# Side-chain changes in a minibinder against a bacterial flavodoxin-like protein

The binder covers a surface of a bacterial flavodoxin-like domain-containing protein where loops bearing serine, glycine and tryptophan meet the ends of strands and neighbouring helices. The surface offers exposed backbone, hydroxyl groups, aromatic rings and several glutamates. The binder, 83 residues long, faces it mainly with its first helix, the loop preceding that helix, and its third helix.

Target sequence: MLFTKKRKLQNPHILVAYFSRSGNTRRIAKAICRQTGGTLFEIQPRTPYPPSYEETVAKAREEIQRGYLPALKERAGGMKPYKTVFIGSPNWWGTLAPPAAAFLAEHGLAGRIVVPFCTYGGSGIEELCGTVARLCPQARVLSAFEAYGPKAKTGAVKRQTGKWLRRIGMIR

Starting binder sequence: GKVRLKLQLDGDDLNLYIIQKELSKQYPVSDDGSIEFNSEEEAYKALVEIIMKELGVKDEEKAKRIAKRIIKVHKEHGKLKKI

All structures and binding effects described here are computed, and none has been measured. Each mutant is made from, and compared with, the baseline, meaning the best design up to that point. Changes always refer to binder residues.

## Mutant 1: D12→E + R69→P

D12→E in the loop and R69→P in helix 3 together reduce predicted binding. The glutamate keeps a hydrogen bond to target S22 but trades the one to N24 for T119. Proline gives up the arginine's salt bridge to target E146 and its hydrogen bond to the G124 backbone, and may also distort the helix. Either change could be responsible.

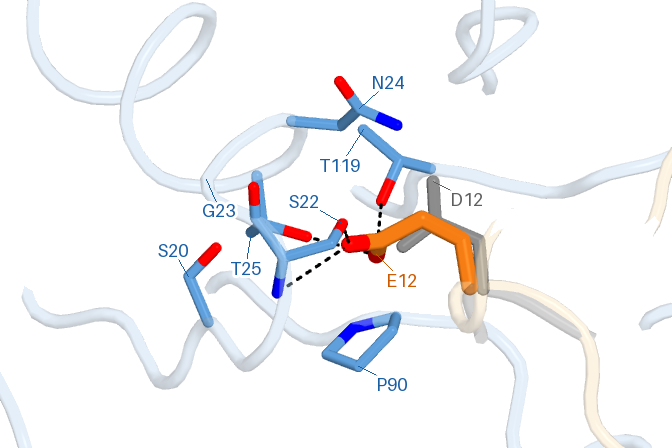
Binder D12→E near target S22, N24 and T119, with the old side chain gray, the new one orange and target residues blue. Throughout, dashed lines are the polar contacts of just the one model drawn; the description keeps to bonds found in a majority of the models.

## Mutant 2: L16→R + Y17→L + K79→P

With L16→R + Y17→L in helix 1 and K79→P in a later loop, the design ranks far lower. Previously, L16 rests on target G121, Y17 lies against target Y53, E54 and V57, and K79 has no lasting contact. The mutant cannot be placed reliably on the target, so contacts cannot identify the cause.

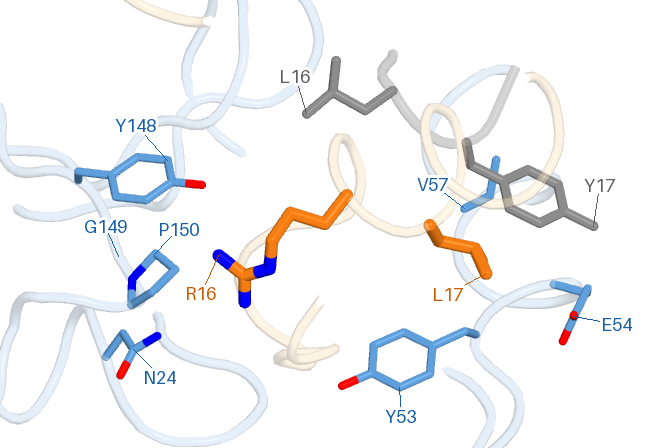
Binder L16→R and Y17→L, shown with target Y53, E54, V57 and Y148.

## Mutant 3: N15→K + H77→Q

Predicted binding is essentially unchanged by N15→K in helix 1 and H77→Q in helix 3. Lysine loses the asparagine's hydrogen bond to target W93, keeps that to S123 and adds a salt bridge to E126. Glutamine stays against target Y148 and hydrogen-bonds to K151. Small packing losses elsewhere may offset these gains, and the starting design remains the baseline.

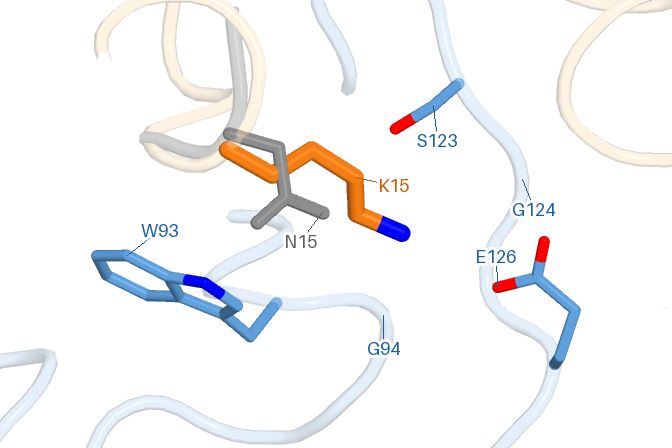
Binder N15→K beside target W93, S123 and E126.

## Mutant 4: L14→M + N15→E

L14→M + N15→E, at the start of helix 1, is predicted to strengthen binding. Like leucine, methionine touches target V57, W92 and W93, but it exchanges Y53 for T56 and A60, suggesting that a longer, flexible chain suits this largely nonpolar patch. Glutamate hydrogen-bonds to target S123 and the W93 backbone, while binder D13 gains bonds to target N91 and G121. The two changes share the credit and enter the baseline.

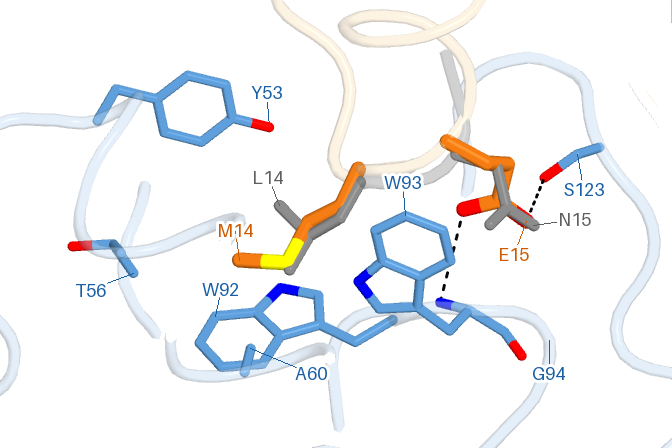
Binder L14→M and N15→E among target T56, A60, W92, W93 and S123.

## Mutant 5: G11→P + D12→N + K62→R

The loop changes G11→P + D12→N, with K62→R in helix 3, greatly reduce predicted binding. Proline reaches target S22 and Y53, where glycine has little contact, and arginine pairs with target E126 as well as E127. Asparagine, however, lacks the aspartate's charge and loses its bond to target S22. Binder Q8, R69 and I70 also lose hydrogen bonds, which suggests a less favorable seating overall.

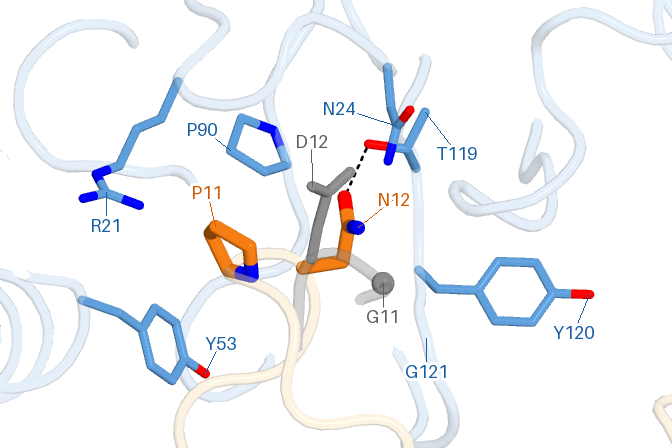
Binder G11→P and D12→N near target R21, N24, Y53 and T119.

## Mutant 6: Q8→N + D12→E + D13→E

The design carrying Q8→N + D12→E + D13→E, all ahead of helix 1, ranks lower. Asparagine exchanges a bond to target Y148 for one to the G121 backbone. E12 gains polar contacts, including target N24, and E13 keeps most of the aspartate's bonds, though not that to G121. Binder M14 slips off target A60, so the longer acids may displace the helix, but the contacts give no clear explanation.

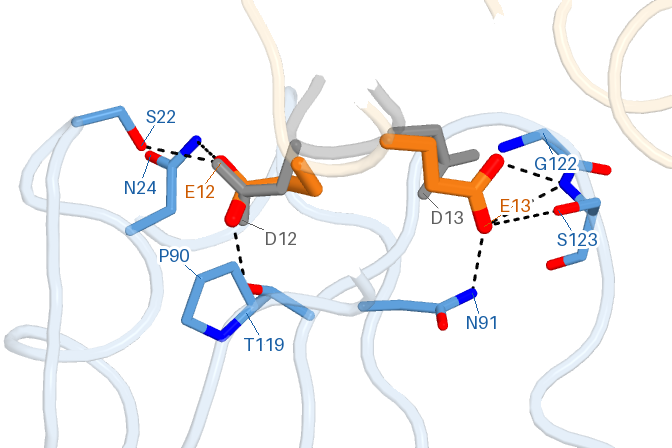
Binder D12→E and D13→E with target S22, N24, N91, G122 and S123.

## Mutant 7: Q8→V + D13→L

Q8→V + D13→L, both in the loop, is predicted to weaken binding sharply. Valine retains only target P150, losing the hydrogen bond to Y148. Leucine lies against target Y120, G121 and P150, but cannot reproduce the aspartate's bonds to N91, S123 and the G121–S123 backbone. Leaving those polar groups without their partner is probably costly.

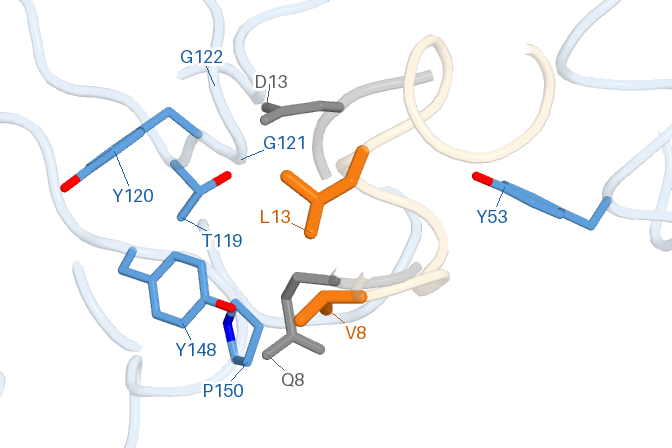
Binder Q8→V and D13→L near target Y120, G121, Y148 and P150.

## Mutant 8: D10→N + I18→V

Predicted binding is improved by D10→N in the loop and I18→V in helix 1. The aspartate only grazes the target, whereas asparagine rests on target P150 and bonds to N24 through its backbone. The smaller valine releases target V57 but keeps W93. Removing a charge beside two other aspartates may help the loop settle, although neither change is tested alone. Both are carried forward.

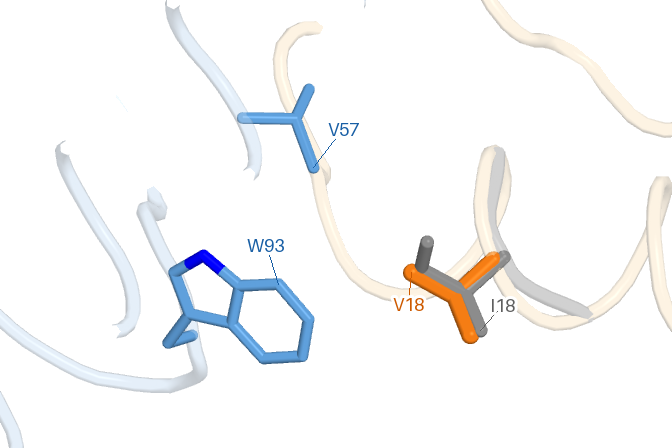
Binder I18→V beside target V57 and W93.

## Mutant 9: G11→P + Y17→S

Combining G11→P in the loop with Y17→S in helix 1 ranks far below the baseline. Proline replaces the glycine's backbone bond to target G121 with contacts to S22, Y53 and W92. Serine only brushes target Y53 and V57, which tyrosine covers along with E54. Binder D13 also loses hold of target N91 and Y120, so a shifted loop may contribute in this particular sequence.

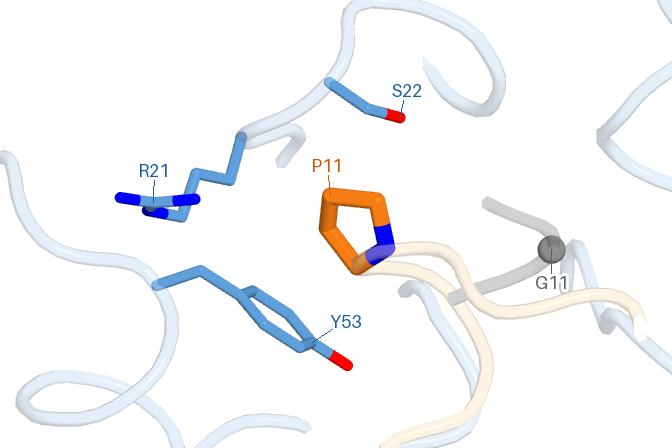
Binder G11→P near target R21, S22 and Y53, with the old binder laid onto the new pose.

## Mutant 10: D13→E + M14→L + E15→D

D13→E + M14→L + E15→D, spanning the entry to helix 1, reduces predicted binding. E13 preserves the aspartate's hydrogen bonds, but leucine no longer reaches target A60, and the shorter D15 loses the bonds to the target W93 and G94 backbone. Binder V18 also leaves target W93. Reach at positions 14 and 15 plausibly matters, even when chemical character is conserved.

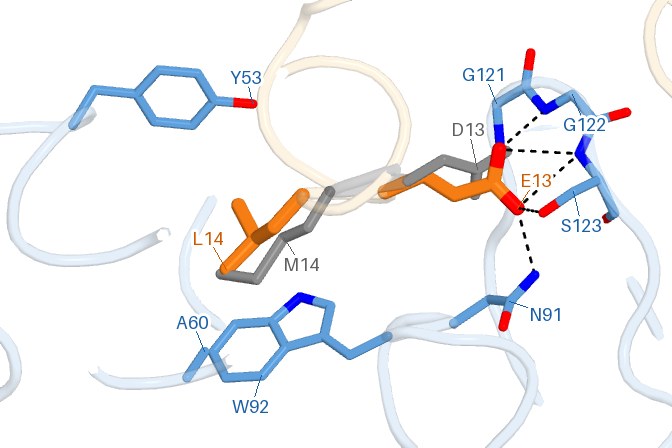
Binder D13→E and M14→L with target A60, N91, W92 and S123.

## Mutant 11: E15→F + K62→N + H77→W

The mutant with E15→F in helix 1 and K62→N + H77→W in helix 3 ranks lower. Phenylalanine still touches target W93 and S123, but its ring cannot make the glutamate's hydrogen bonds. Asparagine forfeits the salt bridge to target E127, and tryptophan keeps target Y148 while losing the bond to K151. The added aromatic bulk apparently fails to repay these polar losses.

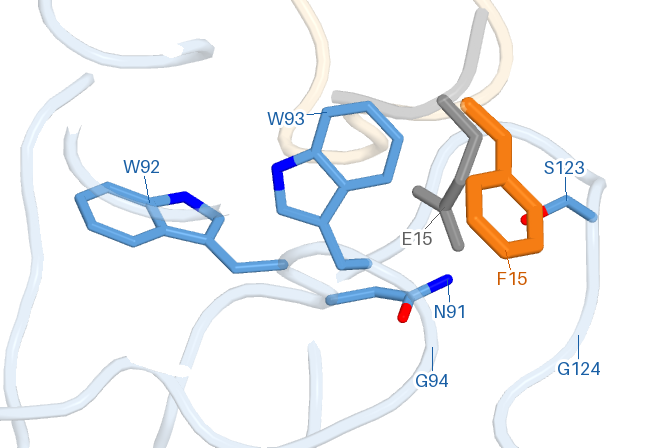
Binder E15→F near target W93, G94 and S123.

## Mutant 12: D12→L + V18→F

Predicted binding falls steeply with D12→L in the loop and V18→F in helix 1. Leucine abandons the polar site formed by target S22, N24 and T119 and lies instead against Y120, G121, G149 and P150. Phenylalanine, like valine, touches only target W93. The lost aspartate bonds are the likelier cause, although crowding by the ring cannot be excluded.

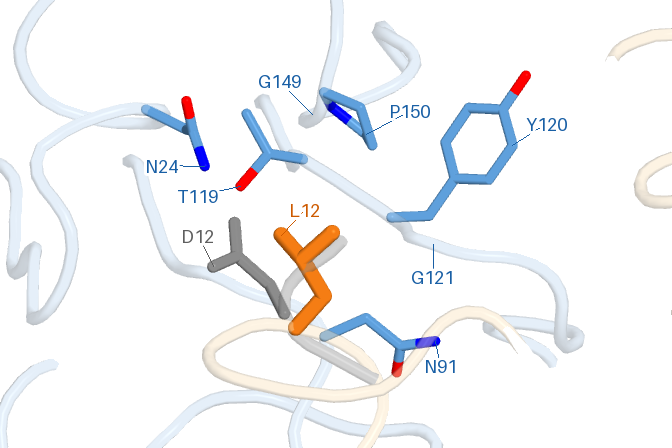
Binder D12→L with target N24, T119, Y120, G121 and P150.

## Mutant 13: M14→V + K21→Y

Two helix 1 changes, M14→V + K21→Y, are predicted to weaken binding greatly. Valine keeps target V57, W92 and W93 but falls short of Y53, T56 and A60, probably leaving the patch underfilled. Tyrosine finds no lasting partner, so the lysine's salt bridge to target E54 goes unreplaced.

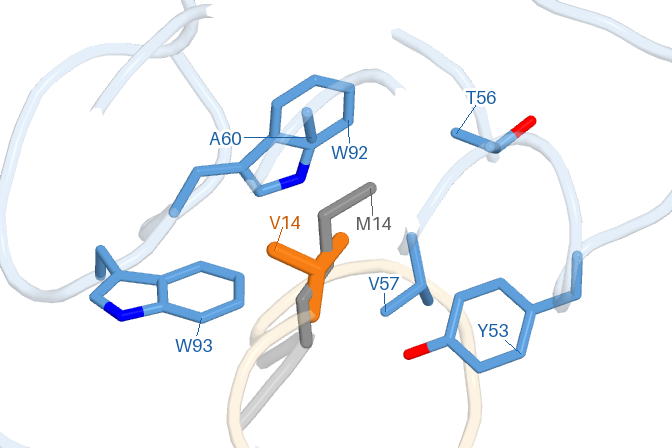
Binder M14→V among target Y53, T56, V57, A60, W92 and W93.

## Mutant 14: D13→L + V73→H

D13→L in the loop, together with V73→H in helix 3, ranks lower. Leucine again loses the aspartate's hydrogen bonds, and neighbouring D12 parts from target S22 and N24. Histidine gains a bond to target Y120 but leaves G122. The two aspartates appear to depend on each other for positioning.

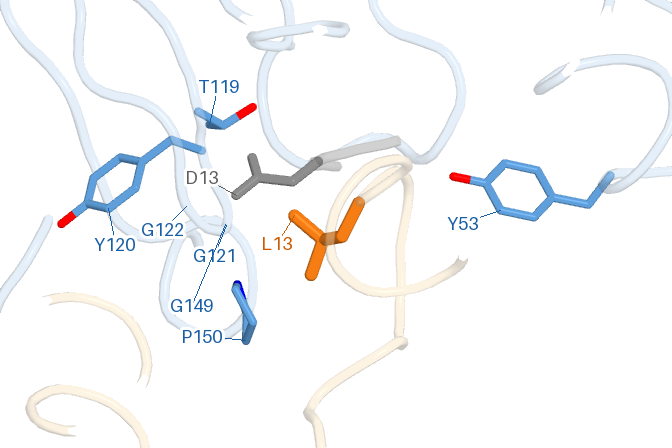
Binder D13→L near target Y53, G121, G122 and P150.

## Mutant 15: D13→Q + Y17→K

With D13→Q in the loop and Y17→K in helix 1, predicted binding is much reduced. Glutamine keeps the bonds to target G121–S123 but loses N91 and carries no charge. Lysine forms a salt bridge to target E54 while giving up V57. Hydrogen bonding alone may not substitute for a compact carboxylate at position 13, though the lysine could also contribute.

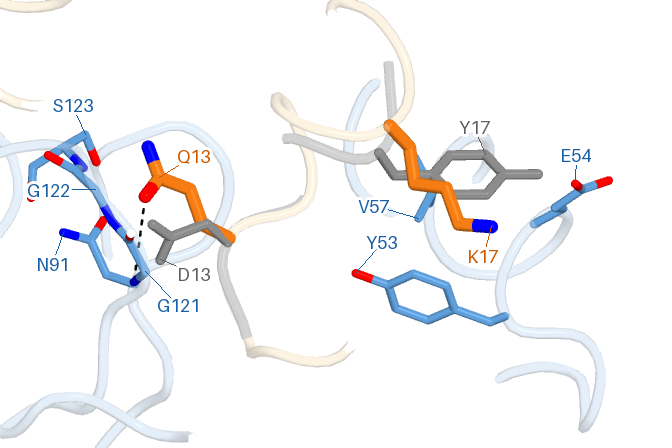
Binder D13→Q and Y17→K with target Y53, E54, N91 and G121–S123.

## Mutant 16: G11→P + Y17→S + Q20→M

G11→P in the loop, with Y17→S + Q20→M in helix 1, improves predicted binding. Proline gives up the glycine's bond to target G121 and rests on S22. Serine covers less than tyrosine but hydrogen-bonds to target Y53, and binder D12 and M14 gain backbone bonds to target N91. All these changes enter the baseline.

This mutant differs from mutant 9 only by Q20→M, which therefore accounts for the reversal in this background. Neither glutamine nor methionine holds a contact with the target there. An indirect effect on helix 1 is possible, but the contacts do not explain it.

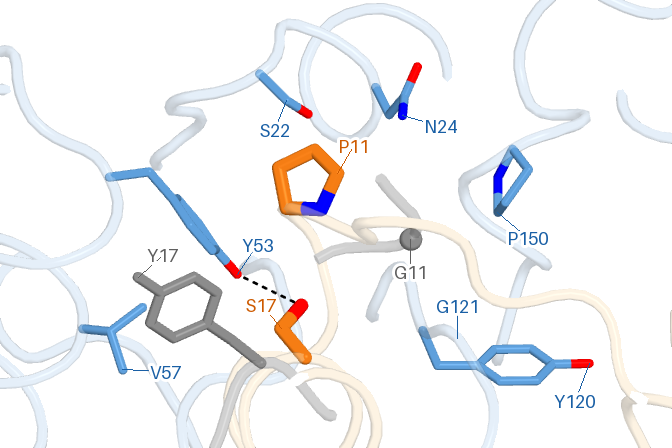
Binder G11→P and Y17→S near target S22, Y53, V57 and G121.

## What the predictions favor

Mutant 16 is the best design overall, ranking far above the start with a confidently modelled interface. It carries D10→N + G11→P + L14→M + N15→E + Y17→S + I18→V + Q20→M.

Final binder sequence: GKVRLKLQLNPDDMELSVIMKELSKQYPVSDDGSIEFNSEEEAYKALVEIIMKELGVKDEEKAKRIAKRIIKVHKEHGKLKKI

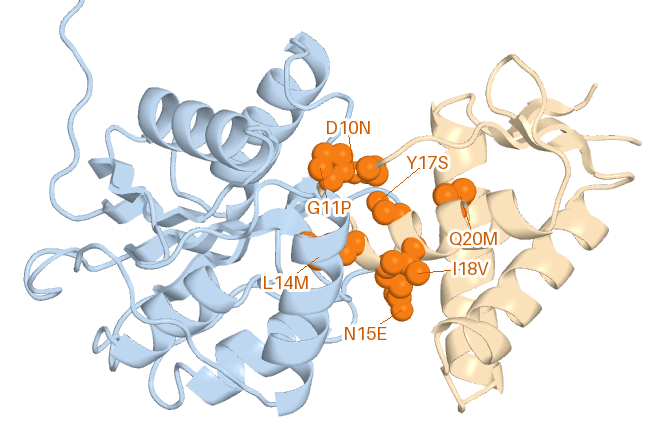
The final complex, with the target pale blue, the binder pale orange and side chains that differ from the start as orange spheres.

Because changes come in groups, preferences at single positions are inferences. The predictions most consistently favor short acidic side chains at binder positions 12 and 13, one bonding to target S22, N24 and T119, the other to N91 and the G121–S123 loop. Every mutant that lengthens, neutralizes or makes either one hydrophobic ranks lower.

Beside this polar core, position 14 favors a long, flexible hydrophobic chain reaching from target W92 and W93 to A60. Position 15 suits a hydrogen-bonding chain long enough to reach target S123 or the W93 backbone, and valine suffices at 18. Neutral asparagine fits position 10, whereas P11 and S17 are favored only in company with M20.

At the margins, the favored design keeps binder K21, K62, R65 and R69 opposite target E54, E127, E126 and E146, respectively, with binder V73 and H77 against target Y148. The predictions argue against shortening residues 14 and 15, removing salt bridges, or trading the loop's hydrogen bonds for hydrophobic bulk.